Tuning a minibinder against a putative heme iron utilization protein

The starting design is a 72-residue minibinder with four helices, set against a putative heme iron utilization protein from Rhodospirillales. All structures and effects on binding described here are computed, not measured.

Target sequence: MNERSEGTAAATLPGNNRTALRRVTRAARKAALATSQAGDQGGRPYVSLVALAFDHDLSPILLLSRLADHTRNLLADSRAALLLDGTDGYANPQTGPRVTLTGSVAEDADPRLRRRFLARHPGASLYAGFGDFAIWRMNVERAHFVGGFGRAVWFDAPLVAPEETAFMVGAEESALAEINDSHPDLLDALARRGGGEPSSGWRLVGIDPDGCELEAGESVLRLAFEQPPAAERSALSCLQSLVASQST

Starting design: SEEAVDALLAQDTPEAMAIITAPMQQFADSSDDNPDLSPEQQELKRRIKKALENAADPEELKKLFRDRYKLR

Predicted complex (target, then binder):
């Protein structure tokens, strides 16, 4: 029985700690959110489970209800932390990778953030418009990567350099549309490389400096770039290179 | 769309119920005393918490989902 995660993610974590932090972070779909309790609890810690997506620069995107205690807490004190626990599948969880993101969380109505959250969590599309829900974004200040076996490093933001994201932020939606409409062989190759079922209607739903994501119904795949692409490259070129590279 | 909501609420699968309850789970265990909520929000929260306590009443959860969708 494998003591590491299923597949090879843990065994293939990059030796560069910043790259490993970004790969582990991009893969997370949920986190423990730590907030300071509001009211007569005097700032005592509170932890809640939240679903996550990420902006291109690794800023977490949350969908929060005003009825929830964590939202009341954030309105009183915006400072927060997120624990991204990548230790599932490890017999000893302390040998598995995890990331702590610290910073402040505030509401952010940018429609690009909503689209990225819903792309990762399509089931939320039916209730994201309820009057008590809003999109919130963490402004990350510091991150703690723990990779297991003595790998532990703190990083100051930014975790992703601005030049790595500039071209993707403005072009993602059009690149997704072009690739989904005009490059079915690329979609099949990406899905196959990610271990997806052939001919299952895979569509590209996101690209970021660290990789891309595909969905087919409720199935989700994430593929990571082996090396960060050059900042000037188009999304199509980056993905063509990904499928052309040798895989093991 | 109203068609997608109708299709969701017609299903009896665990996957559909996970979506129906998802907008309620963030505050199912939340404190009852939050002075920042309007009376309408406090009543909505109370109704939802009661419906979740009665896990055997999926029809009330579906009704709450639809009512909130209409008011969005």
């Amino acid at each position: 029985m494998n003591e590491r995660s299923e597949g090879t993610a843990a065994a293939t974590l990059p030796g560069n700690n910043r790259t490993a932090l970004r790969r582990v972070t991009r893969a997370a779909r949920k986190a423990a959110l730590a907030t300071s309790q509001a009211g007569d609890q005097g700032g005592r810690p509170y932890v809640s489970l939240v679903a996550l997506a990420f902006d291109h620069d690794l800023s977490p995107i949350l969908l929060l209800s005003r009825l929830a205690d964590h939202t009341r807490n954030l309105l009183a004190d915006s400072r927060a932390a997120l624990l991204l626990d990548g230790t599932d599948g490890y017999a000893n969880p302390q040998t598995g990778p995890r990331v702590t993101l610290t910073g402040s969380v505030a509401e952010d109505a940018d429609p690009r953030l909503r689209r990225r959250f819903l792309a990762r969590h399509p089931g939320a599309s039916l209730y994201a418009g309820f009057g008590d829900f809003a999109i919130w974004r963490m402004n990350v200040e510091r991150a703690h990567f723990v990779g297991g076996f003595g790998r532990a490093v703190w990083f100051d933001a930014p975790l992703v350099a601005p030049e790595e994201t500039a071209f993707m932020v403005g072009a993602e939606e059009s690149a997704l549309a072009e690739i989904n409409d005009s490059h079915p062989d690329l979609l099949d190759a990406l899905a196959r490389r990610g271990g997806g079922e052939p001919s299952s209607g895979w569509r590209l739903v996101g690209i970021d400096p660290d990789g891309c994501e595909l969905e087919a119904g409720e199935s989700v795949l994430r593929l990571a770039f082996e090396q960060p692409p050059a900042a000037e490259r188009s999304a199509l070129s980056c993905l063509q290179s990904l499928v052309a590279s040798q895989s093991t | 769309s109203e068609e997608a909501v109708d299709a969701l609420l017609a299903q009896d699968t665990p996957e559909a119920m996970a979506i129906i309850t998802a907008p309620m789970q963030q505050f199912a265990d939340s404190s009852d005393d939050n002075p920042d909520l309007s009376p309408e929000q406090q009543e909505l929260k109370r109704r939802i918490k009661k419906a979740l306590e009665n896990a055997a009443d999926p029809e009330e959860l579906k009704k709450l989902f639809r009512d909130r969708y209409k008011l969005r």

The binder's second helix lies across the target, placing P23 against the aromatic rings of target Y127, F130 and F133. The loop that follows meets target D69 and R72, helix 3 touches target L67, and helix 4 covers target F130. Each variant is made from the best design so far, called the parent sequence, and compared with it. All mutations are in the binder.

Problem: Binder F27, in helix 2, rests on target S65, L67 and A68. What does F27I do?

Solution: Predicted affinity rises sharply, and the variant becomes the parent sequence. I27 keeps target S65 and L67, binder L44 reaches target L67, and binder N34 and D36 gain a hydrogen bond and a salt bridge, respectively, to target R72. A smaller hydrophobic side chain probably lets its neighbours settle closer.

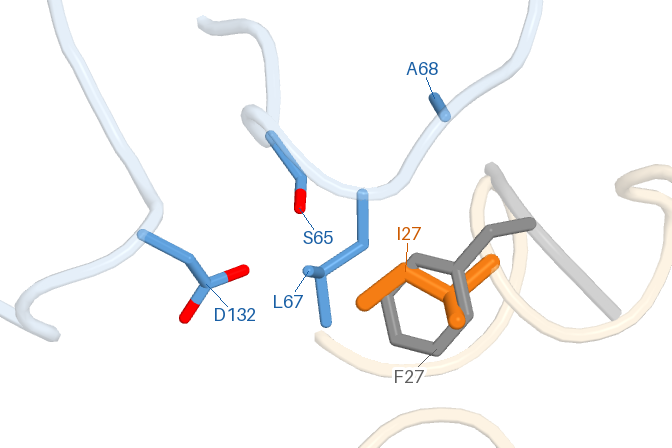
F27I beside target S65, L67 and A68, with the old side chain gray, the new one orange and target residues blue. In every panel, a dashed line is a polar contact in that particular model; the discussion ignores those that don't recur across predictions.

Problem: Binder P23 meets the aromatic cluster, and binder Q26 hydrogen-bonds to target H70 and the backbone of target L63 and S65. Binder Q41 touches target L67, and the binder's own R72 touches target F130. How do P23A, Q26L, Q41M and R72W fare together?

Solution: The variant is far less likely to bind, by the model. It has no reliable placement on the target, so no single mutation can be blamed.

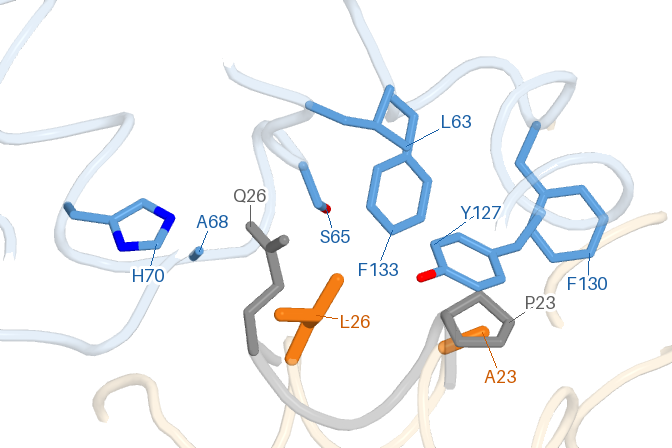
Q26L and P23A with target S65, H70, Y127, F130 and F133.

Problem: Binder I19, in helix 2, grazes target E218. In the binder's loop, D33 brushes target R72 and N34 hydrogen-bonds to it, while binder Y69, in helix 4, lies on target F130. What follows from I19K, D33Y, N34D and Y69F?

Solution: Predicted binding is improved, and all four mutations are carried forward. K19 forms a salt bridge with target E218, and D34 forms one with target R72. F69 stays on target F130, and Y33 makes no lasting contact. The new charge pairs are a plausible cause, though neither is tested alone.

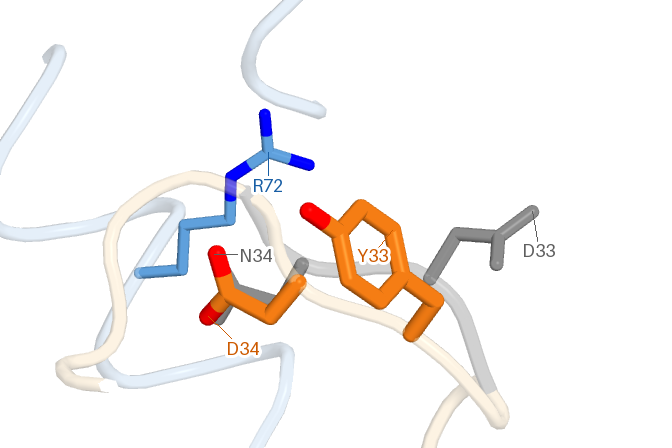
N34D and D33Y near target R72.

Problem: Binder I27 touches target S65 and L67, binder S30 fits against target A68 and D69, and binder D34 and P35 meet target R72. What happens with I27Q, S30Y, D34E and P35V?

Solution: The variant comes out far behind in the prediction, with no dependable bound structure. Tyrosine may crowd the serine's niche, or glutamine may suit target L67 poorly, but the effects cannot be separated.

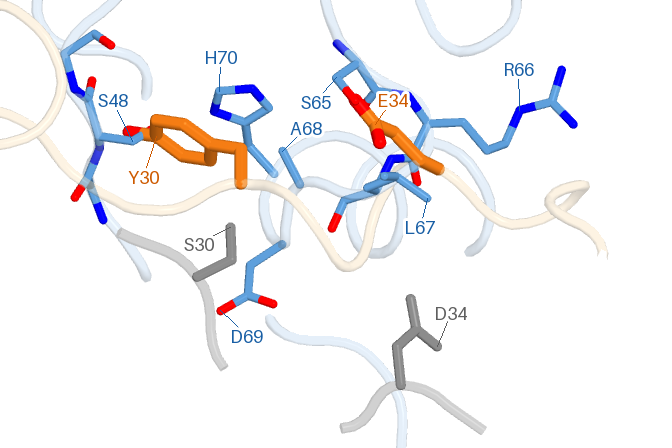
S30Y and D34E laid onto the parent's pose, with target S65 through H70.

Problem: Binder L8, in helix 1, now only skims target L126. Does L8V matter?

Solution: Predicted binding is essentially unchanged, and the parent sequence stays. Valine skims the same residue, suggesting that this position contributes little.

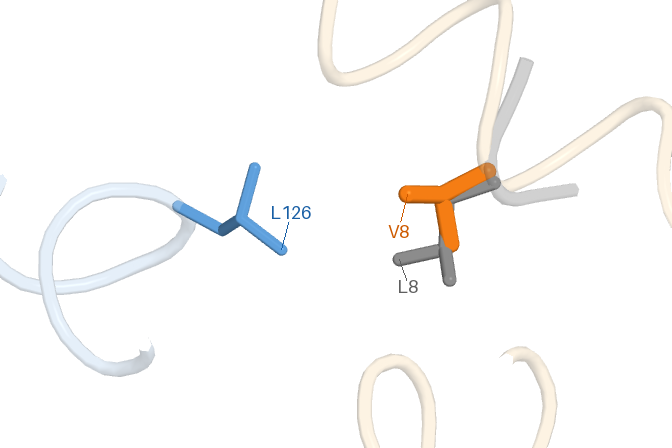
L8V beside target L126.

Problem: Binder R68, in helix 4, lies on target F130 and forms a salt bridge with target D132. Binder E2, Q25 and E43 have no stable target contacts. What do E2D, Q25N, E43K and R68M do?

Solution: The prediction is about level, so none is kept. M68 loses the salt bridge but still covers target F130, and binder L71 gains a backbone hydrogen bond to target G131. Packing may matter more here than charge.

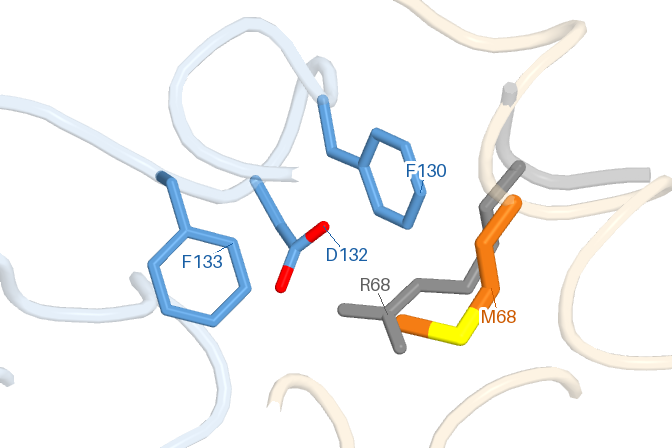
R68M with target F130, D132 and F133.

Problem: Binder A4, in helix 1, grazes target L126, and binder Q26 bonds to target L63, S65 and H70. Binder F65 and R68 share target F130, the arginine also pairing with target D132. What about A4I, Q26Y, F65M and R68N?

Solution: Predicted affinity falls steeply. I4 meets target L126, Y26 trades its backbone bonds for one to target L49, and M65 and N68 remain on target F130. A hydrogen bond replaces the salt bridge to target D132. Added bulk at 26 or shorter reach at 68 could be responsible.

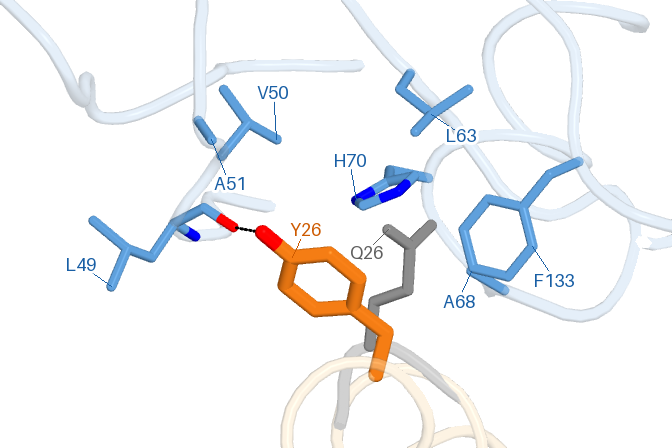
Q26Y among target L49, L63, A68 and H70.

Problem: Binder K19 pairs with target E218, binder S30 sits against target A68 and D69, and binder F65 touches target F130. Binder K45, in helix 3, lies along target L67, bonds to its backbone and pairs with target D69. How do K19Y, S30W, K45W and F65Y fare?

Solution: By the model, binding is much less likely, and no trustworthy pose emerges. Removing two paired charges while adding large rings probably spoils the fit.

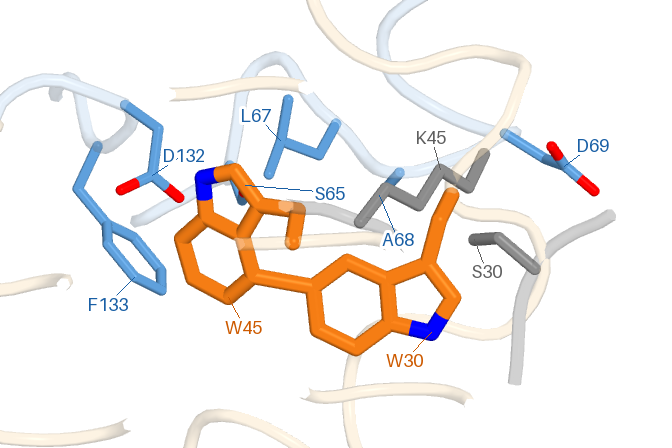
S30W and K45W laid onto the parent's pose, near target L67, A68 and D69.

Problem: Binder P23 nestles against target Y127, F130 and F133. What does P23R do alone?

Solution: Predicted binding is greatly reduced, and the binder can no longer be placed with confidence. A long, charged side chain probably cannot fit where proline's compact nonpolar ring sits.

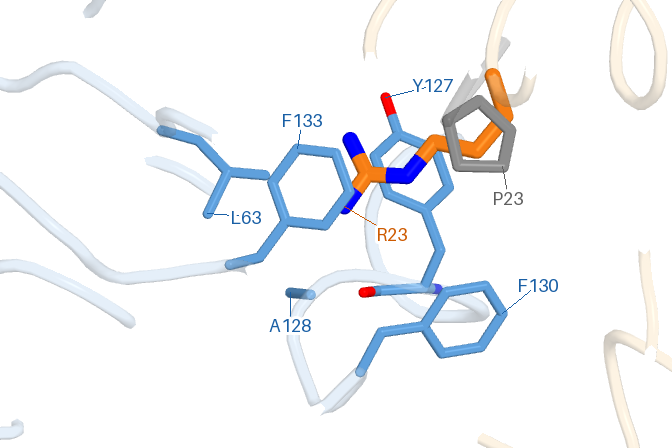
P23R laid onto the parent's pose, among target Y127, F130 and F133.

Problem: Binder Q26 hydrogen-bonds to target H70 and the backbone of target L63 and S65. What is the effect of Q26A?

Solution: Predicted affinity holds about steady, and the parent sequence is retained. Alanine loses those bonds and only brushes target A68 and H70. Perhaps glutamine's bonds just repay the cost of taking its polar groups out of water.

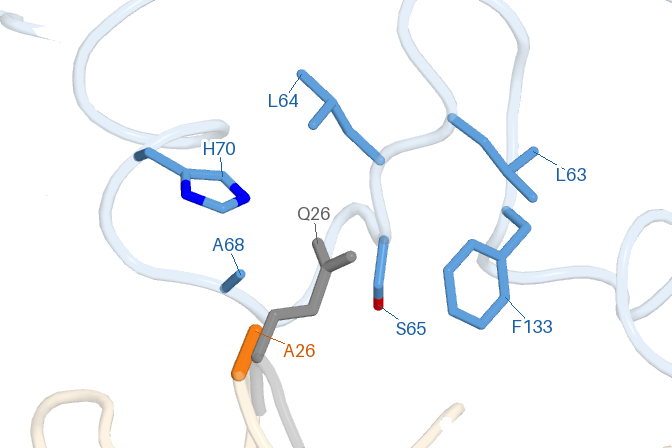
Q26A with target L63, S65, A68 and H70.

Problem: Binder P23 sits in the aromatic cluster, binder S31 and K45 both engage target D69, and binder F69 touches target F130. What comes of P23T, S31R, K45Y and F69V?

Solution: This variant lands far behind in the prediction and lacks a convincing pose. Disturbing both the aromatic cluster and the partners of target D69 is a possible explanation.

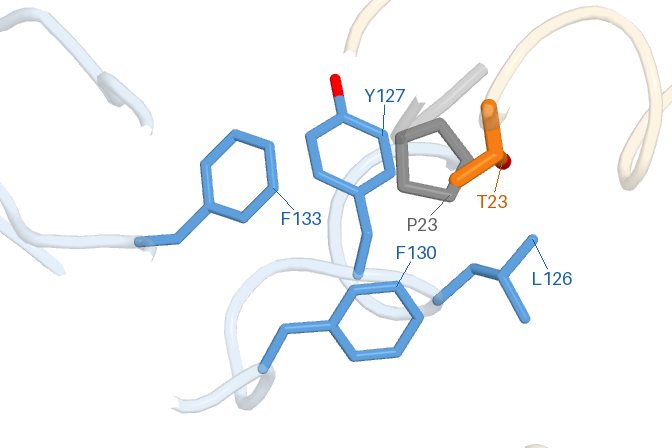
P23T beside target Y127, F130 and F133.

Problem: Binder R68 touches target F130 and pairs with target D132. What does R68N do by itself?

Solution: Predicted affinity drops sharply. N68 still touches target F130 and gains a backbone bond to target G131, but the salt bridge goes, as do the bonds from binder S30 and K45 to target D69. Since the methionine variant tolerates losing the charge, the short polar side chain may instead be shifting how the binder sits. This mutation could also account for the loss in the earlier variant containing it.

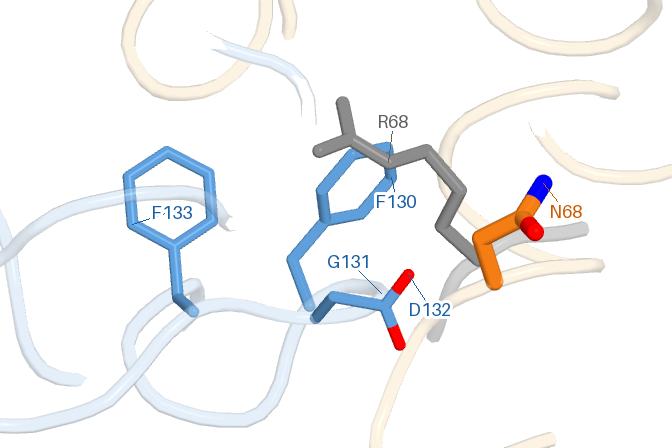
R68N with target F130, G131 and D132.

Problem: Binder F69 rests on target F130. What happens when F69Y restores the original tyrosine?

Solution: The variant is about as likely to bind, by the model, and phenylalanine stays. Either ring covers target F130, so the earlier four-mutation gain probably comes from among I19K, D33Y and N34D.

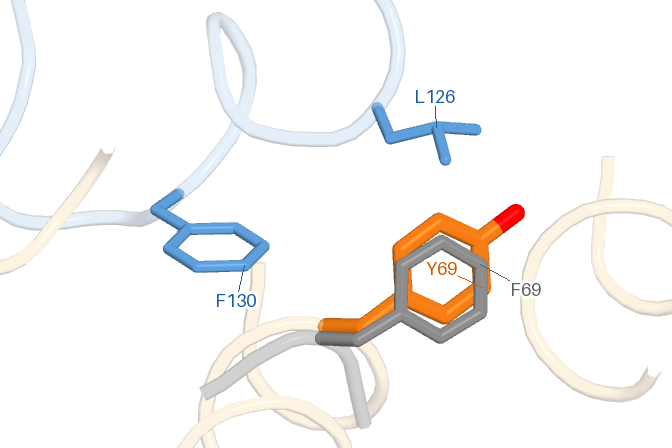
F69Y near target L126 and F130.

Problem: Binder D29, at the end of helix 2, makes only glancing contact with target Y46. What does D29P do?

Solution: Predicted binding is strongly reduced. P29 grazes target D69, binder A22 leaves target Y127, and binder Q26 leaves target L64 and A68. Proline lacks the backbone hydrogen that a helix needs this late in its course, so it probably distorts helix 2.

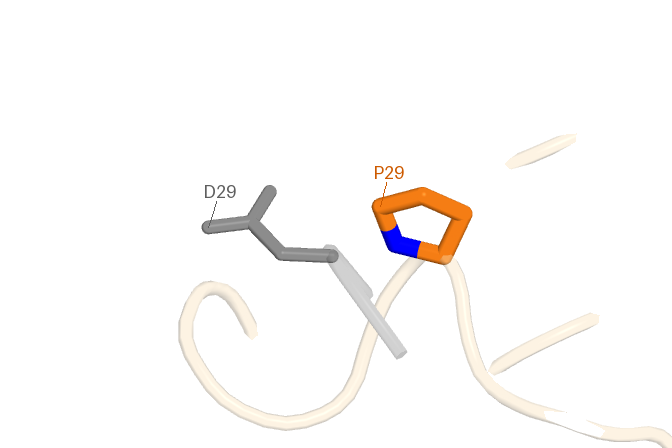
D29P, with no target residue close enough to be drawn.

Problem: Binder A7 has no persistent contact, binder P35 touches target R72, and binder R68 and F69 share target F130, with the arginine paired to target D132. How do A7E, P35E, R68Y and F69R fare?

Solution: They come out roughly even in the prediction and are not kept. E7 remains free, E35 pairs with target R72, and Y68 hydrogen-bonds to target D132. Y68 and R69 both lie on target F130, which seems to accept a variety of large side chains.

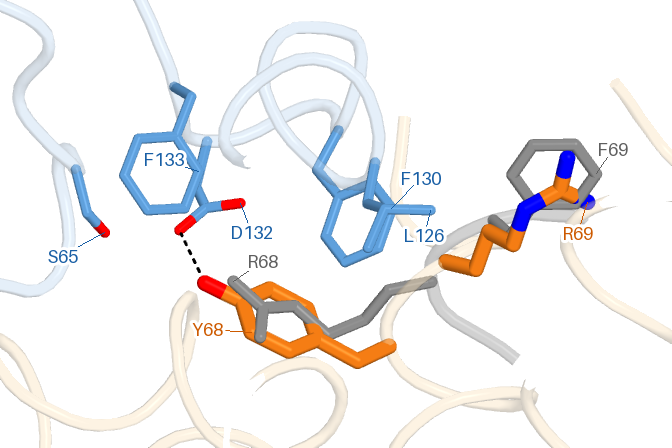
R68Y and F69R with target F130, D132 and F133.

Problem: Binder K45 touches target L67, bonds to its backbone and pairs with target D69. What does K45Y do alone?

Solution: The model finds binding far less likely. Tyrosine keeps the packing but loses both polar links, and binder S30 loses its bond to the target's D69 backbone. Lysine's charged tip appears to hold this region together.

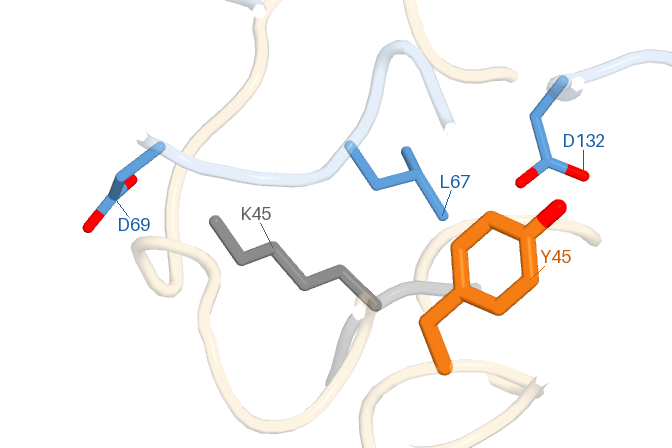
K45Y beside target L67 and D69.

Problem: Binder R68 spans target F130 and D132. What is the effect of R68L?

Solution: Predicted affinity hardly moves, and the parent sequence stands. Leucine covers target F130 without a salt bridge, while binder L8 and F65 pick up target L126. This suggests that nonpolar bulk can stand in for the arginine.

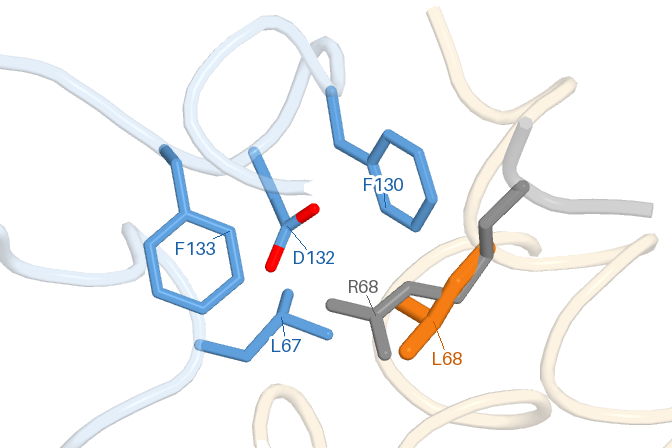
R68L with target F130, D132 and F133.

The best design overall carries I19K, F27I, D33Y, N34D and Y69F. It comes out far ahead of the start in the prediction, with a confidently modelled interface.

Final design: SEEAVDALLAQDTPEAMAKITAPMQQIADSSDYDPDLSPEQQELKRRIKKALENAADPEELKKLFRDRFKLR

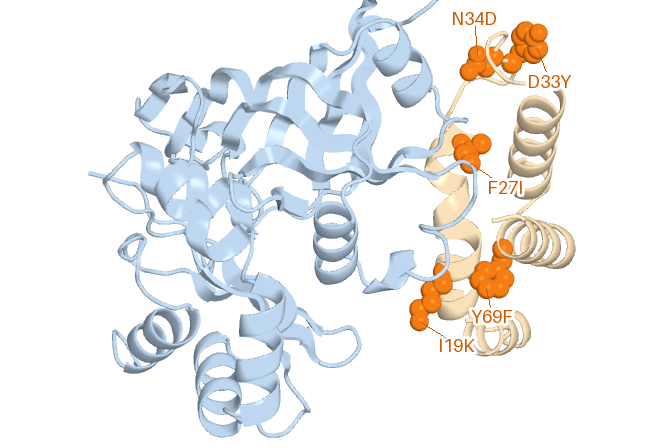
The final complex, with the target pale blue, the binder pale orange and side chains that differ from the start as orange spheres.

Against this target, the predictions favor a compact proline at binder position 23, facing target Y127, F130 and F133, and isoleucine over phenylalanine at 27, beside target L67. They favor lysine at 45 to link target L67 and D69. At 68 they favor a side chain with substantial nonpolar surface over target F130: arginine or leucine, or methionine or tyrosine in the combinations tried. Charges that complement target E218 and R72, and a small residue at binder position 30, also look useful, though that evidence comes only from grouped mutations.

The predictions tolerate valine at binder position 8, alanine at 26 and either phenylalanine or tyrosine at 69. They argue against arginine at 23, proline at 29, tyrosine at 45 and asparagine at 68, each of which alone sharply lowers predicted binding.